Designing a minibinder against a HIT family protein

The target is a HIT family protein from Actinomycetaceae, with this sequence: MSTVFEMIIDGQIPSKFIWADDQCVAISTIEPIEAGHTLVIPRQAIDKWTDLPPALLDHLFRVAQIIGRAQEQAFDVPRSAVIIAGFEVPHMHIHVVPAHTEAAVQLPRARAASDEELTVAAQSLREVLRQSGYEQHVPLELGSPRVS

Its binding site combines a largely hydrophobic patch around the N-terminal helix with neighbouring loops that carry acidic side chains.

The 68-residue starting binder is: NNKTDEEKYEAMFKSAREYLEKLRAEGLTDPERIAQKLRGELRWSMLWFKLDHTPEDLDEFVRRVMSQ

Here is the predicted structure of the unmutated complex.
């Protein structure tokens, strides 16, 4: 019953954490379409977004909105794009992608990025979130979801 | 971070077998549909665990999981 995202949240797989609260986390994707491409992931492993309890759905989209605003500031992009697909992992997640153009919604354009590139982008987002009043939700260390 | 490659493969295959059991319990019987779902889960796990692989490796791993 452990999805890859549950293993990431439990600390079994390394990741770069941008946001954490009681209901969800946000992490850098390992294959970004654009620098700062972020995944908003419920702690509860629900396969299809259409099966989300309404309150969890609302919360996930609120966090996605916050992340998207931070992306616009951190990366000076005109848009933040949102994609929900979920064909590869039975644990729904929201792709929140800094978007210079509509190419940002083309999942097949995703490419591996270096650890340094992922770290720089994640830290830029984390700093914008701290400055925007969300410091209580920015994890203390990049590699852990712990906020206190 | 402290897992050996062997431990990573063990965790990956354990997760994939649990997913297969879930798919069958939900009534999915089409082997092509099952293989496609397992391939996605395994690919994502290998990427996040940073395990080197070829597309042929993924195909073999899917076959291994499904033969159980």
């Amino acid at each position: 019953m452990s999805t890859v995202f549950e293993m990431i949240i439990d600390g079994q797989i390394p990741s770069k954490f941008i946001w954490a609260d009681d209901q969800c986390v946000a992490i850098s994707t390992i294959e970004p379409i654009e620098a700062g491409h972020t995944l908003v992931i419920p702690r509860q492993a629900i396969d299809k977004w259409t099966d989300l309890p309404p309150a969890l759905l609302d919360h996930l989209f609120r966090v996605a909105q916050i992340i998207g605003r931070a992306q616009e500031q951190a990366f000076d992009v005109p848009r933040s794009a949102v994609i929900i697909a979920g064909f590869e992992v039975p644990h729904m997640h929201i792709h929140v992608v800094p978007a210079h153009t509509e190419a940002a919604v083309q999942l097949p354009r995703a490419r591996a990025a270096s650890d340094e590139e992922l770290t720089v982008a994640a830290q830029s987002l984390r700093e914008v979130l701290r400055q925007s009043g969300y410091e209580q939700h920015v994890p203390l260390e990049l590699g852990s979801p712990r906020v206190s | 971070n402290n897992k050996t490659d062997e431990e990573k493969y063990e965790a990956m295959f354990k997760s994939a077998r649990e997913y297969l059991e879930k798919l069958r319990a939900e009534g999915l019987t089409d082997p092509e549909r099952i293989a496609q779902k397992l391939r996605g889960e395994l690919r994502w796990s290998m990427l996040w665990f940073k395990l080197d692989h070829t597309p042929e490796d993924l195909d073999e791993f899917v076959r291994r999981v499904m033969s159980q």

The binder's second helix lays Trp44, Leu47, Trp48 and Phe49 against the patch, while its Arg43 pairs with target Glu31 and Glu88. Its first helix meets the target's N-terminus. Every structure and binding outcome here is predicted from a modeled interface rather than measured. Each candidate is compared with the best design so far, the parent sequence, and its swaps carry forward only if it improves on that parent.

1. What happens when L47E/F49Y adds polarity to the second helix? Result: A large predicted loss. In the parent sequence, Leu47 rests on target Ile30 and Glu31, and Phe49 on target Met7 and Ile13. The candidate cannot be placed reliably, so its contacts are unknown. Repulsion between the new glutamate and target Glu31 is plausible, but either swap could be responsible.

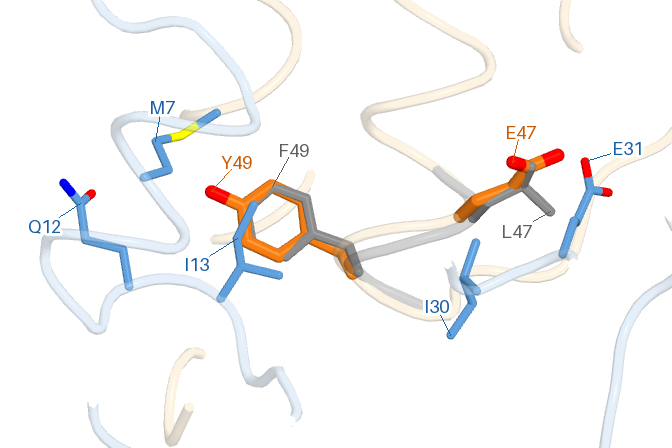
L47E/F49Y is overlaid on the parent's pose near target Met7, Ile13, Ile30 and Glu31, with old side chains gray, new ones orange and target residues blue. Each close-up shows one of several predicted models, with close polar atoms joined by dashes; some don't hold up in repeat predictions, and the text doesn't count them.

2. Does N1S, at the binder's tip, matter? Result: Predicted affinity is about the same. Asn1 lies against target Pro14, whereas serine only grazes target Gly11, suggesting that this loop contact contributes little.

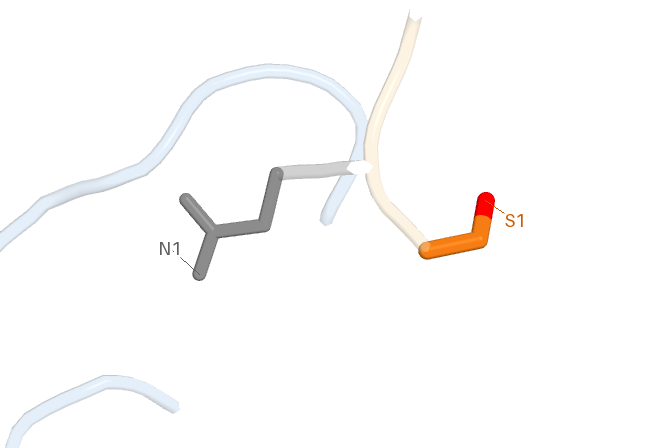
N1S is shown with the old binder overlaid on the new pose.

3. How does K3R/K22R/E41L fare? Result: Predicted affinity is lower. Arg3 hydrogen-bonds to target Gln12, Arg22 brushes target Met1 instead of Asp47, and Leu41 keeps the backbone hydrogen bond to target Glu88. Elsewhere, binder Leu47 and Trp48 lose contact with target Glu31 and Ser15, respectively, which may outweigh the new bond.

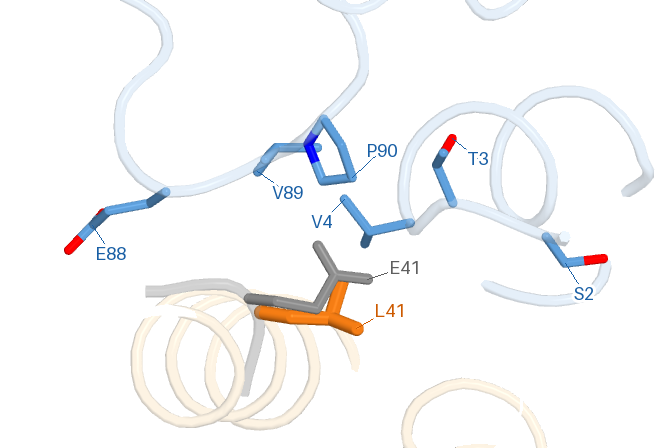
E41L is shown near target Val4, Glu88, Val89 and Pro90.

4. What does E18A/Y19E/R43Q do? Result: The predicted loss is large, and no dependable pose emerges. The swaps remove Glu18's hydrogen bond to the target Ser2 backbone, Tyr19's ring against target Pro90, and the charge behind Arg43's salt bridges. Their separate costs cannot be told apart.

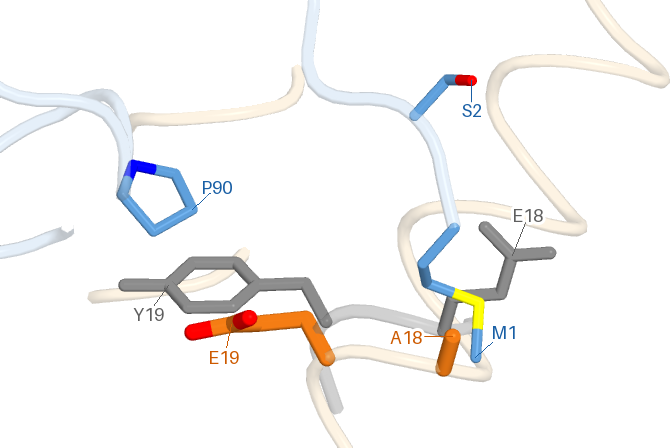
E18A/Y19E is shown with target Met1, Ser2 and Pro90.

5. And S45L, on the second helix? Result: A predicted gain. Serine hardly reaches target Val4, while leucine packs against both Val4 and Met7. The larger nonpolar side chain probably covers this hydrophobic helix better, even as binder Asn1 leaves target Pro14. This candidate becomes the parent sequence.

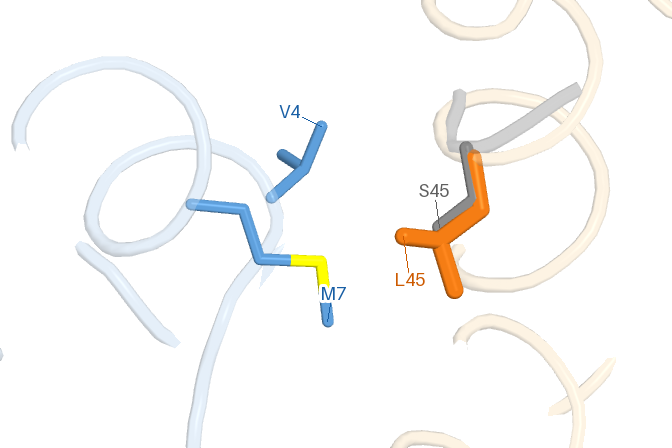
S45L is shown beside target Val4 and Met7.

6. Where does E10R/L45Y/L47Q lead? Result: Predicted affinity is much lower. Binder position 10 stays off the interface. Tyr45 keeps leucine's partners, reaches target Ile13 and bonds to the target Ser2 backbone, while Gln47 retains target Ile30 but loses Glu31. Added contacts need not help: tyrosine's bulk or glutamine's polarity may fit poorly here.

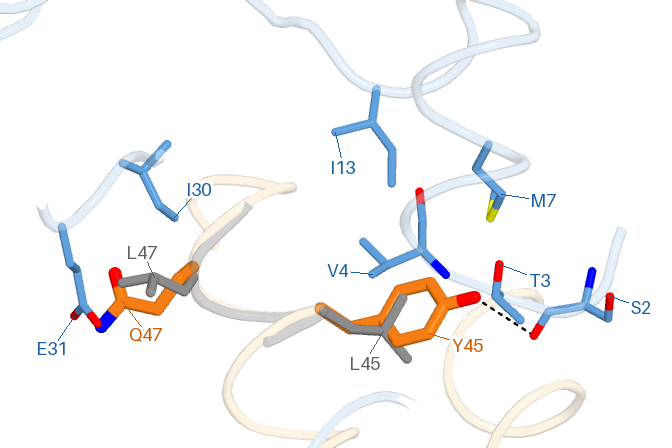
L45Y/L47Q is shown with target Ser2, Val4, Met7, Ile13, Ile30 and Glu31.

7. What about K3M alone? Result: No appreciable change is predicted. Methionine leans on target Gln12 just as lysine does, so the charge here seems dispensable.

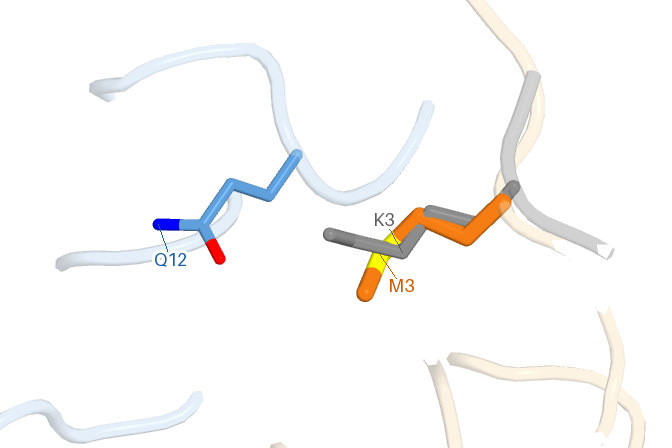
K3M is shown beside target Gln12.

8. How does the interface take S15Y/R43K? Result: A large predicted loss, with the binder's placement uncertain. The parent's small Ser15 bonds to the target Ser2 backbone, where tyrosine may be too bulky. Lysine may also fail to span target Glu31 and Glu88 as Arg43 does.

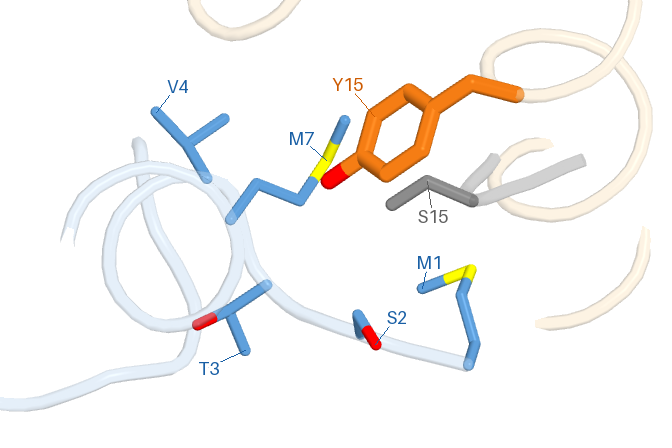
S15Y is shown near target Met1, Ser2, Val4 and Met7.

9. What comes of K3M/E41Y? Result: Predicted affinity is higher. Met3 stays against target Gln12. Where Glu41 offers a backbone bond to target Glu88, Tyr41 packs among target Val4, Glu88, Val89 and Pro90 and hydrogen-bonds to the Val4 backbone. Binder Lys22 gains a salt bridge to target Asp47, though Arg43 loses its bridge to target Glu88. Since K3M alone is neutral, the tyrosine probably drives the gain. Both swaps enter the parent sequence.

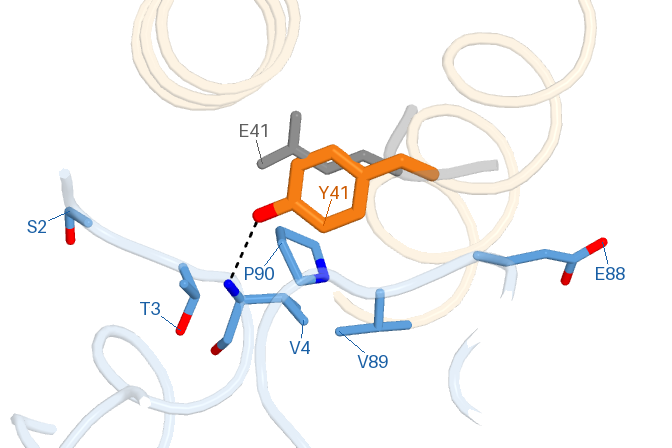
E41Y is shown among target Val4, Glu88, Val89 and Pro90.

10. What follows from E18S/Y19D/L47K? Result: Predicted affinity falls sharply. Ser18 preserves glutamate's contacts, but Asp19 loses tyrosine's contact with target Met1, and Lys47 only skims target Ile30 and Glu31. Binder Lys22 also parts from target Asp47. Losing the ring at position 19 may unsettle the first helix.

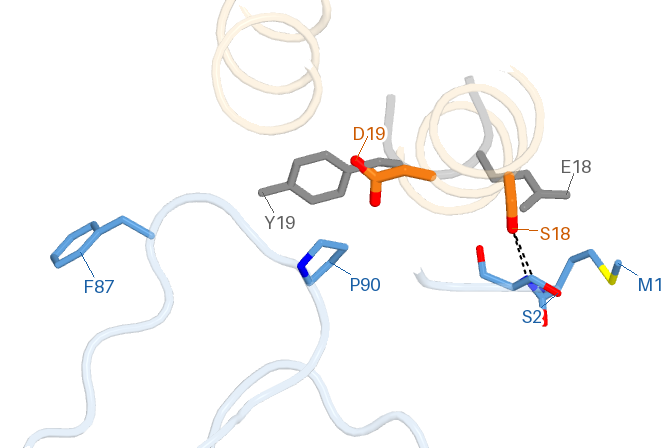
E18S/Y19D is shown with target Met1, Ser2, Phe87 and Pro90.

11. Which way does G40P/W44F go? Result: A predicted loss. Pro40 sits more closely on target Glu88, and Phe44 adds packing on target Val4 and Phe5, but tryptophan's hydrogen bond to Glu88 disappears. Binder Tyr41 slips off target Val4 and Glu88, perhaps because proline strains the helix.

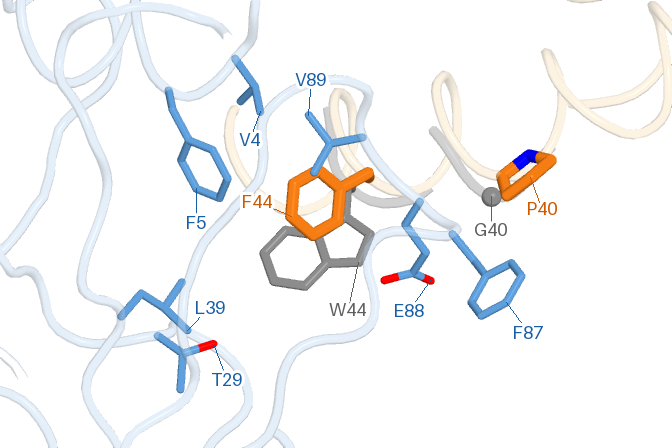
G40P/W44F is shown near target Val4, Phe5, Glu88 and Val89.

12. What is the effect of K37N/Y41F? Result: Much lower predicted affinity. Binder position 37 remains marginal beside target Phe87. Phe41, lacking the hydroxyl that bonds to target Val4, keeps only target Pro90, and binder Ser15 and Glu18 lose their bonds to target Ser2. The missing hydroxyl is the likelier cause, though it is not tested alone.

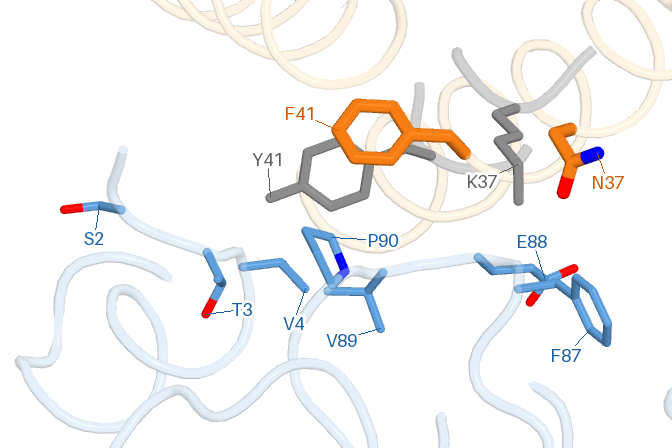
K37N/Y41F is shown with target Val4, Phe87, Glu88 and Pro90.

13. How about N1T/Y19F/L45M? Result: The candidate shows a large predicted loss. Thr1 gains target Ile13 and Pro14, and Met45 reaches target Met7, but Phe19 loses target Met1. Binder Glu18 and Tyr41 also lose their hydrogen bonds to the target backbone, which the extra packing apparently cannot replace.

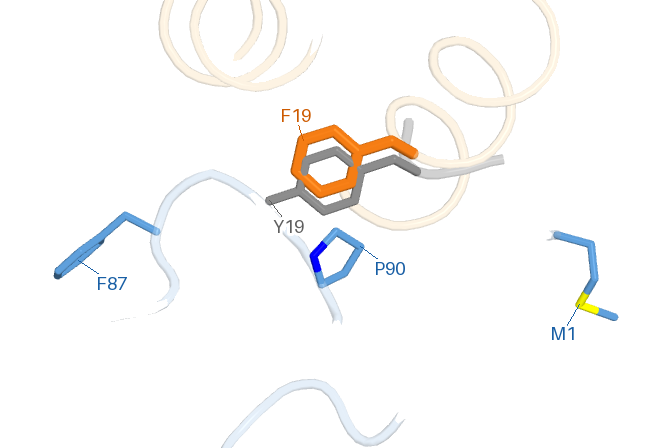
Y19F is shown beside target Met1, Phe87 and Pro90.

14. What if A11I/W44I/W48L replaces both tryptophans? Result: Predicted affinity drops steeply. Ile11 hardly meets the target, and Ile44 cannot hydrogen-bond to target Glu88 as tryptophan does. Leu48 keeps target Ile8, Ile13 and Ile30 but gives up Val4, Ile27 and Thr29, suggesting that it is too small for this broad pocket.

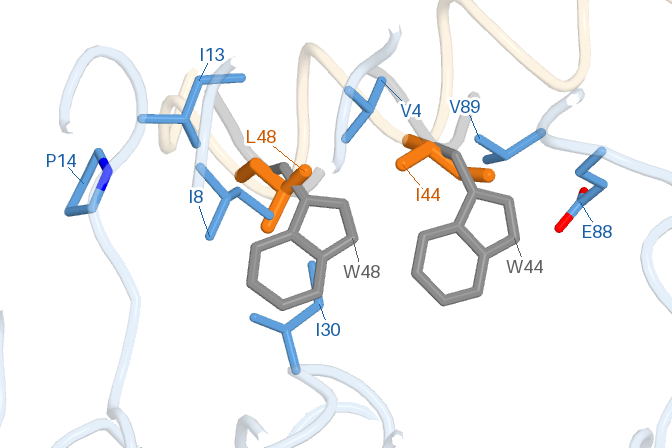
W44I/W48L is shown with target Val4, Ile8, Ile13, Ile30 and Glu88.

15. What does S15P/K22R/G40I bring? Result: A large predicted loss. Arg22 keeps the bridge to target Asp47 and adds a bond to the target Pro90 backbone, while Ile40 settles on target Glu88. However, Pro15 trades the bond to target Ser2 for contact with target Met7 and may distort the first helix. Binder Tyr41 loses packing too.

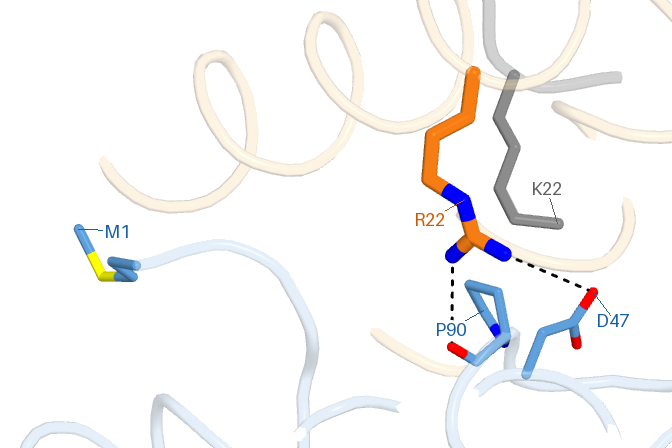
K22R is shown near target Met1, Asp47 and Pro90.

16. Does Q36A make a difference? Result: Predicted affinity is essentially unchanged. Neither glutamine nor alanine makes lasting contact with the target from this position.

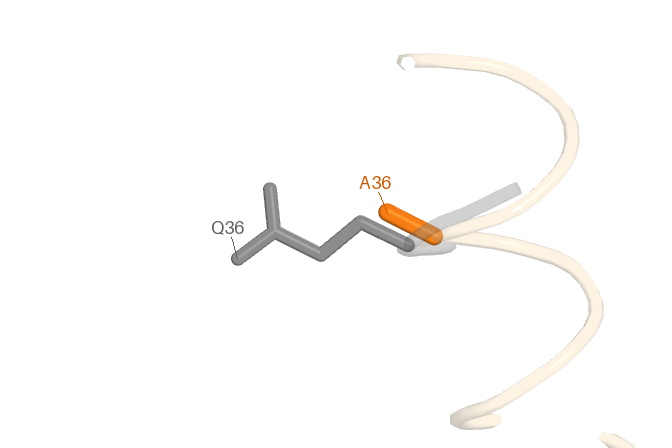
Q36A is shown with no target residue close enough to draw.

17. And R43L by itself? Result: Predicted affinity is far lower. Arg43 forms a salt bridge with target Glu31, whereas leucine finds no stable partner. Binder Tyr41 and Leu47 also lose packing on target Glu88 and Glu31, respectively. This single swap suggests that arginine anchors the binder between the acidic loops.

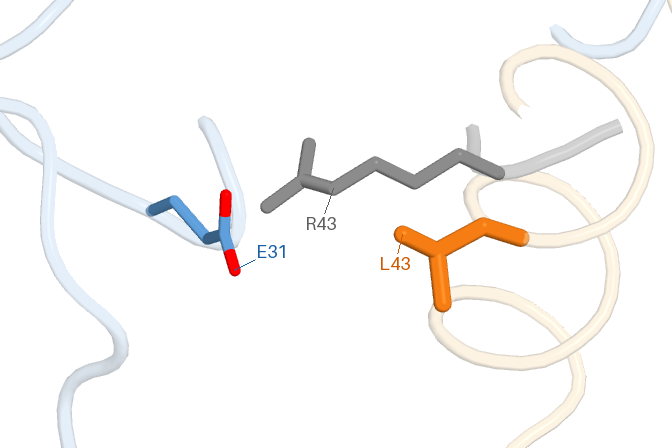
R43L is shown beside target Glu31.

18. How does E18S/W44V/L47K compare? Result: A predicted gain. Ser18 keeps target Met1 but loses the bond to target Ser2. Val44 packs on target Glu88 and Val89 without tryptophan's hydrogen bond. Lys47 exchanges leucine's contact with target Ile30 for a salt bridge to Glu31, and binder Arg43 regains target Glu88. Two of these swaps also appear in candidate 10, so either Y19D does the damage there or Lys47 needs the smaller Val44 nearby. All three join the parent sequence.

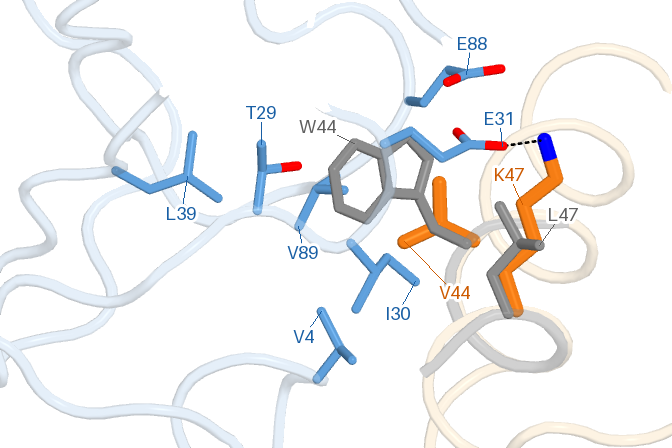
W44V/L47K is shown with target Ile30, Glu31, Glu88 and Val89.

19. What happens when K14D/K22M/E26R rearranges the first helix's charges? Result: Predicted affinity holds about level. Binder position 14 stays clear of the target. Met22 packs on target Asp47 and Pro90 but forfeits the salt bridge, while Arg26 replaces a like charge near Asp47 with a new bridge. These effects may cancel, and the parent sequence stands.

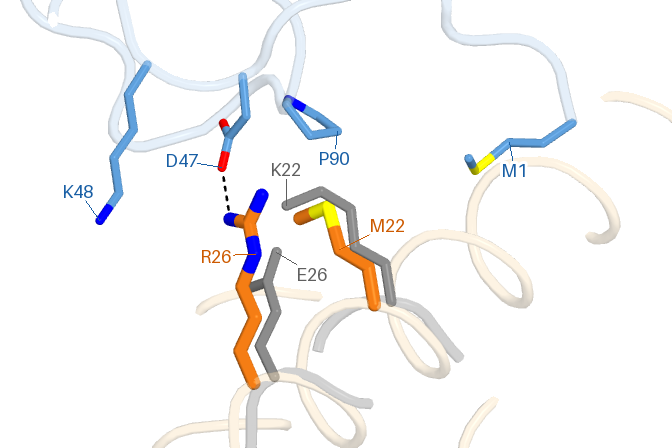
K22M/E26R is shown near target Met1, Asp47, Lys48 and Pro90.

The best design is candidate 18, which carries K3M/E18S/E41Y/W44V/S45L/L47K and has much higher predicted affinity than the start: NNMTDEEKYEAMFKSARSYLEKLRAEGLTDPERIAQKLRGYLRVLMKWFKLDHTPEDLDEFVRRVMSQ

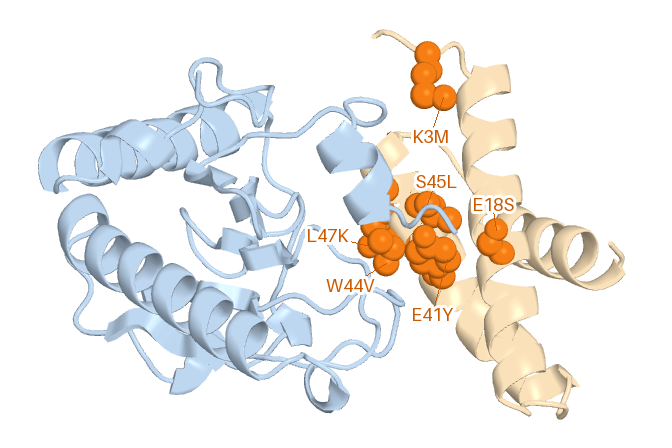
The final complex shows the target in pale blue and the binder in pale orange, with side chains that differ from the start as orange spheres.

So what does this target want? On the binder's second helix, the predictions favor Tyr41 linking target Val4 to the loop around Val89, with Leu45, Trp48 and Phe49 covering the hydrophobic patch. They favor positive charge facing the acidic residues: Arg43 and Lys47 near target Glu88 and Glu31, and Lys22 or Arg26 near target Asp47. Binder position 44 can be as small as valine, at least alongside Ser18 and Lys47. On the first helix, they favor keeping the small Ser15 by the target's N-terminal backbone and Tyr19 on target Pro90.

The clearest thing to avoid is replacing Arg43 with a nonpolar residue such as leucine. Helix prolines, acidic residues at binder positions 19 or 47, phenylalanine at 41 and a smaller residue at 48 all accompany predicted losses, though only in combined swaps. The swaps tested alone at binder positions 1, 3 and 36 make little predicted difference.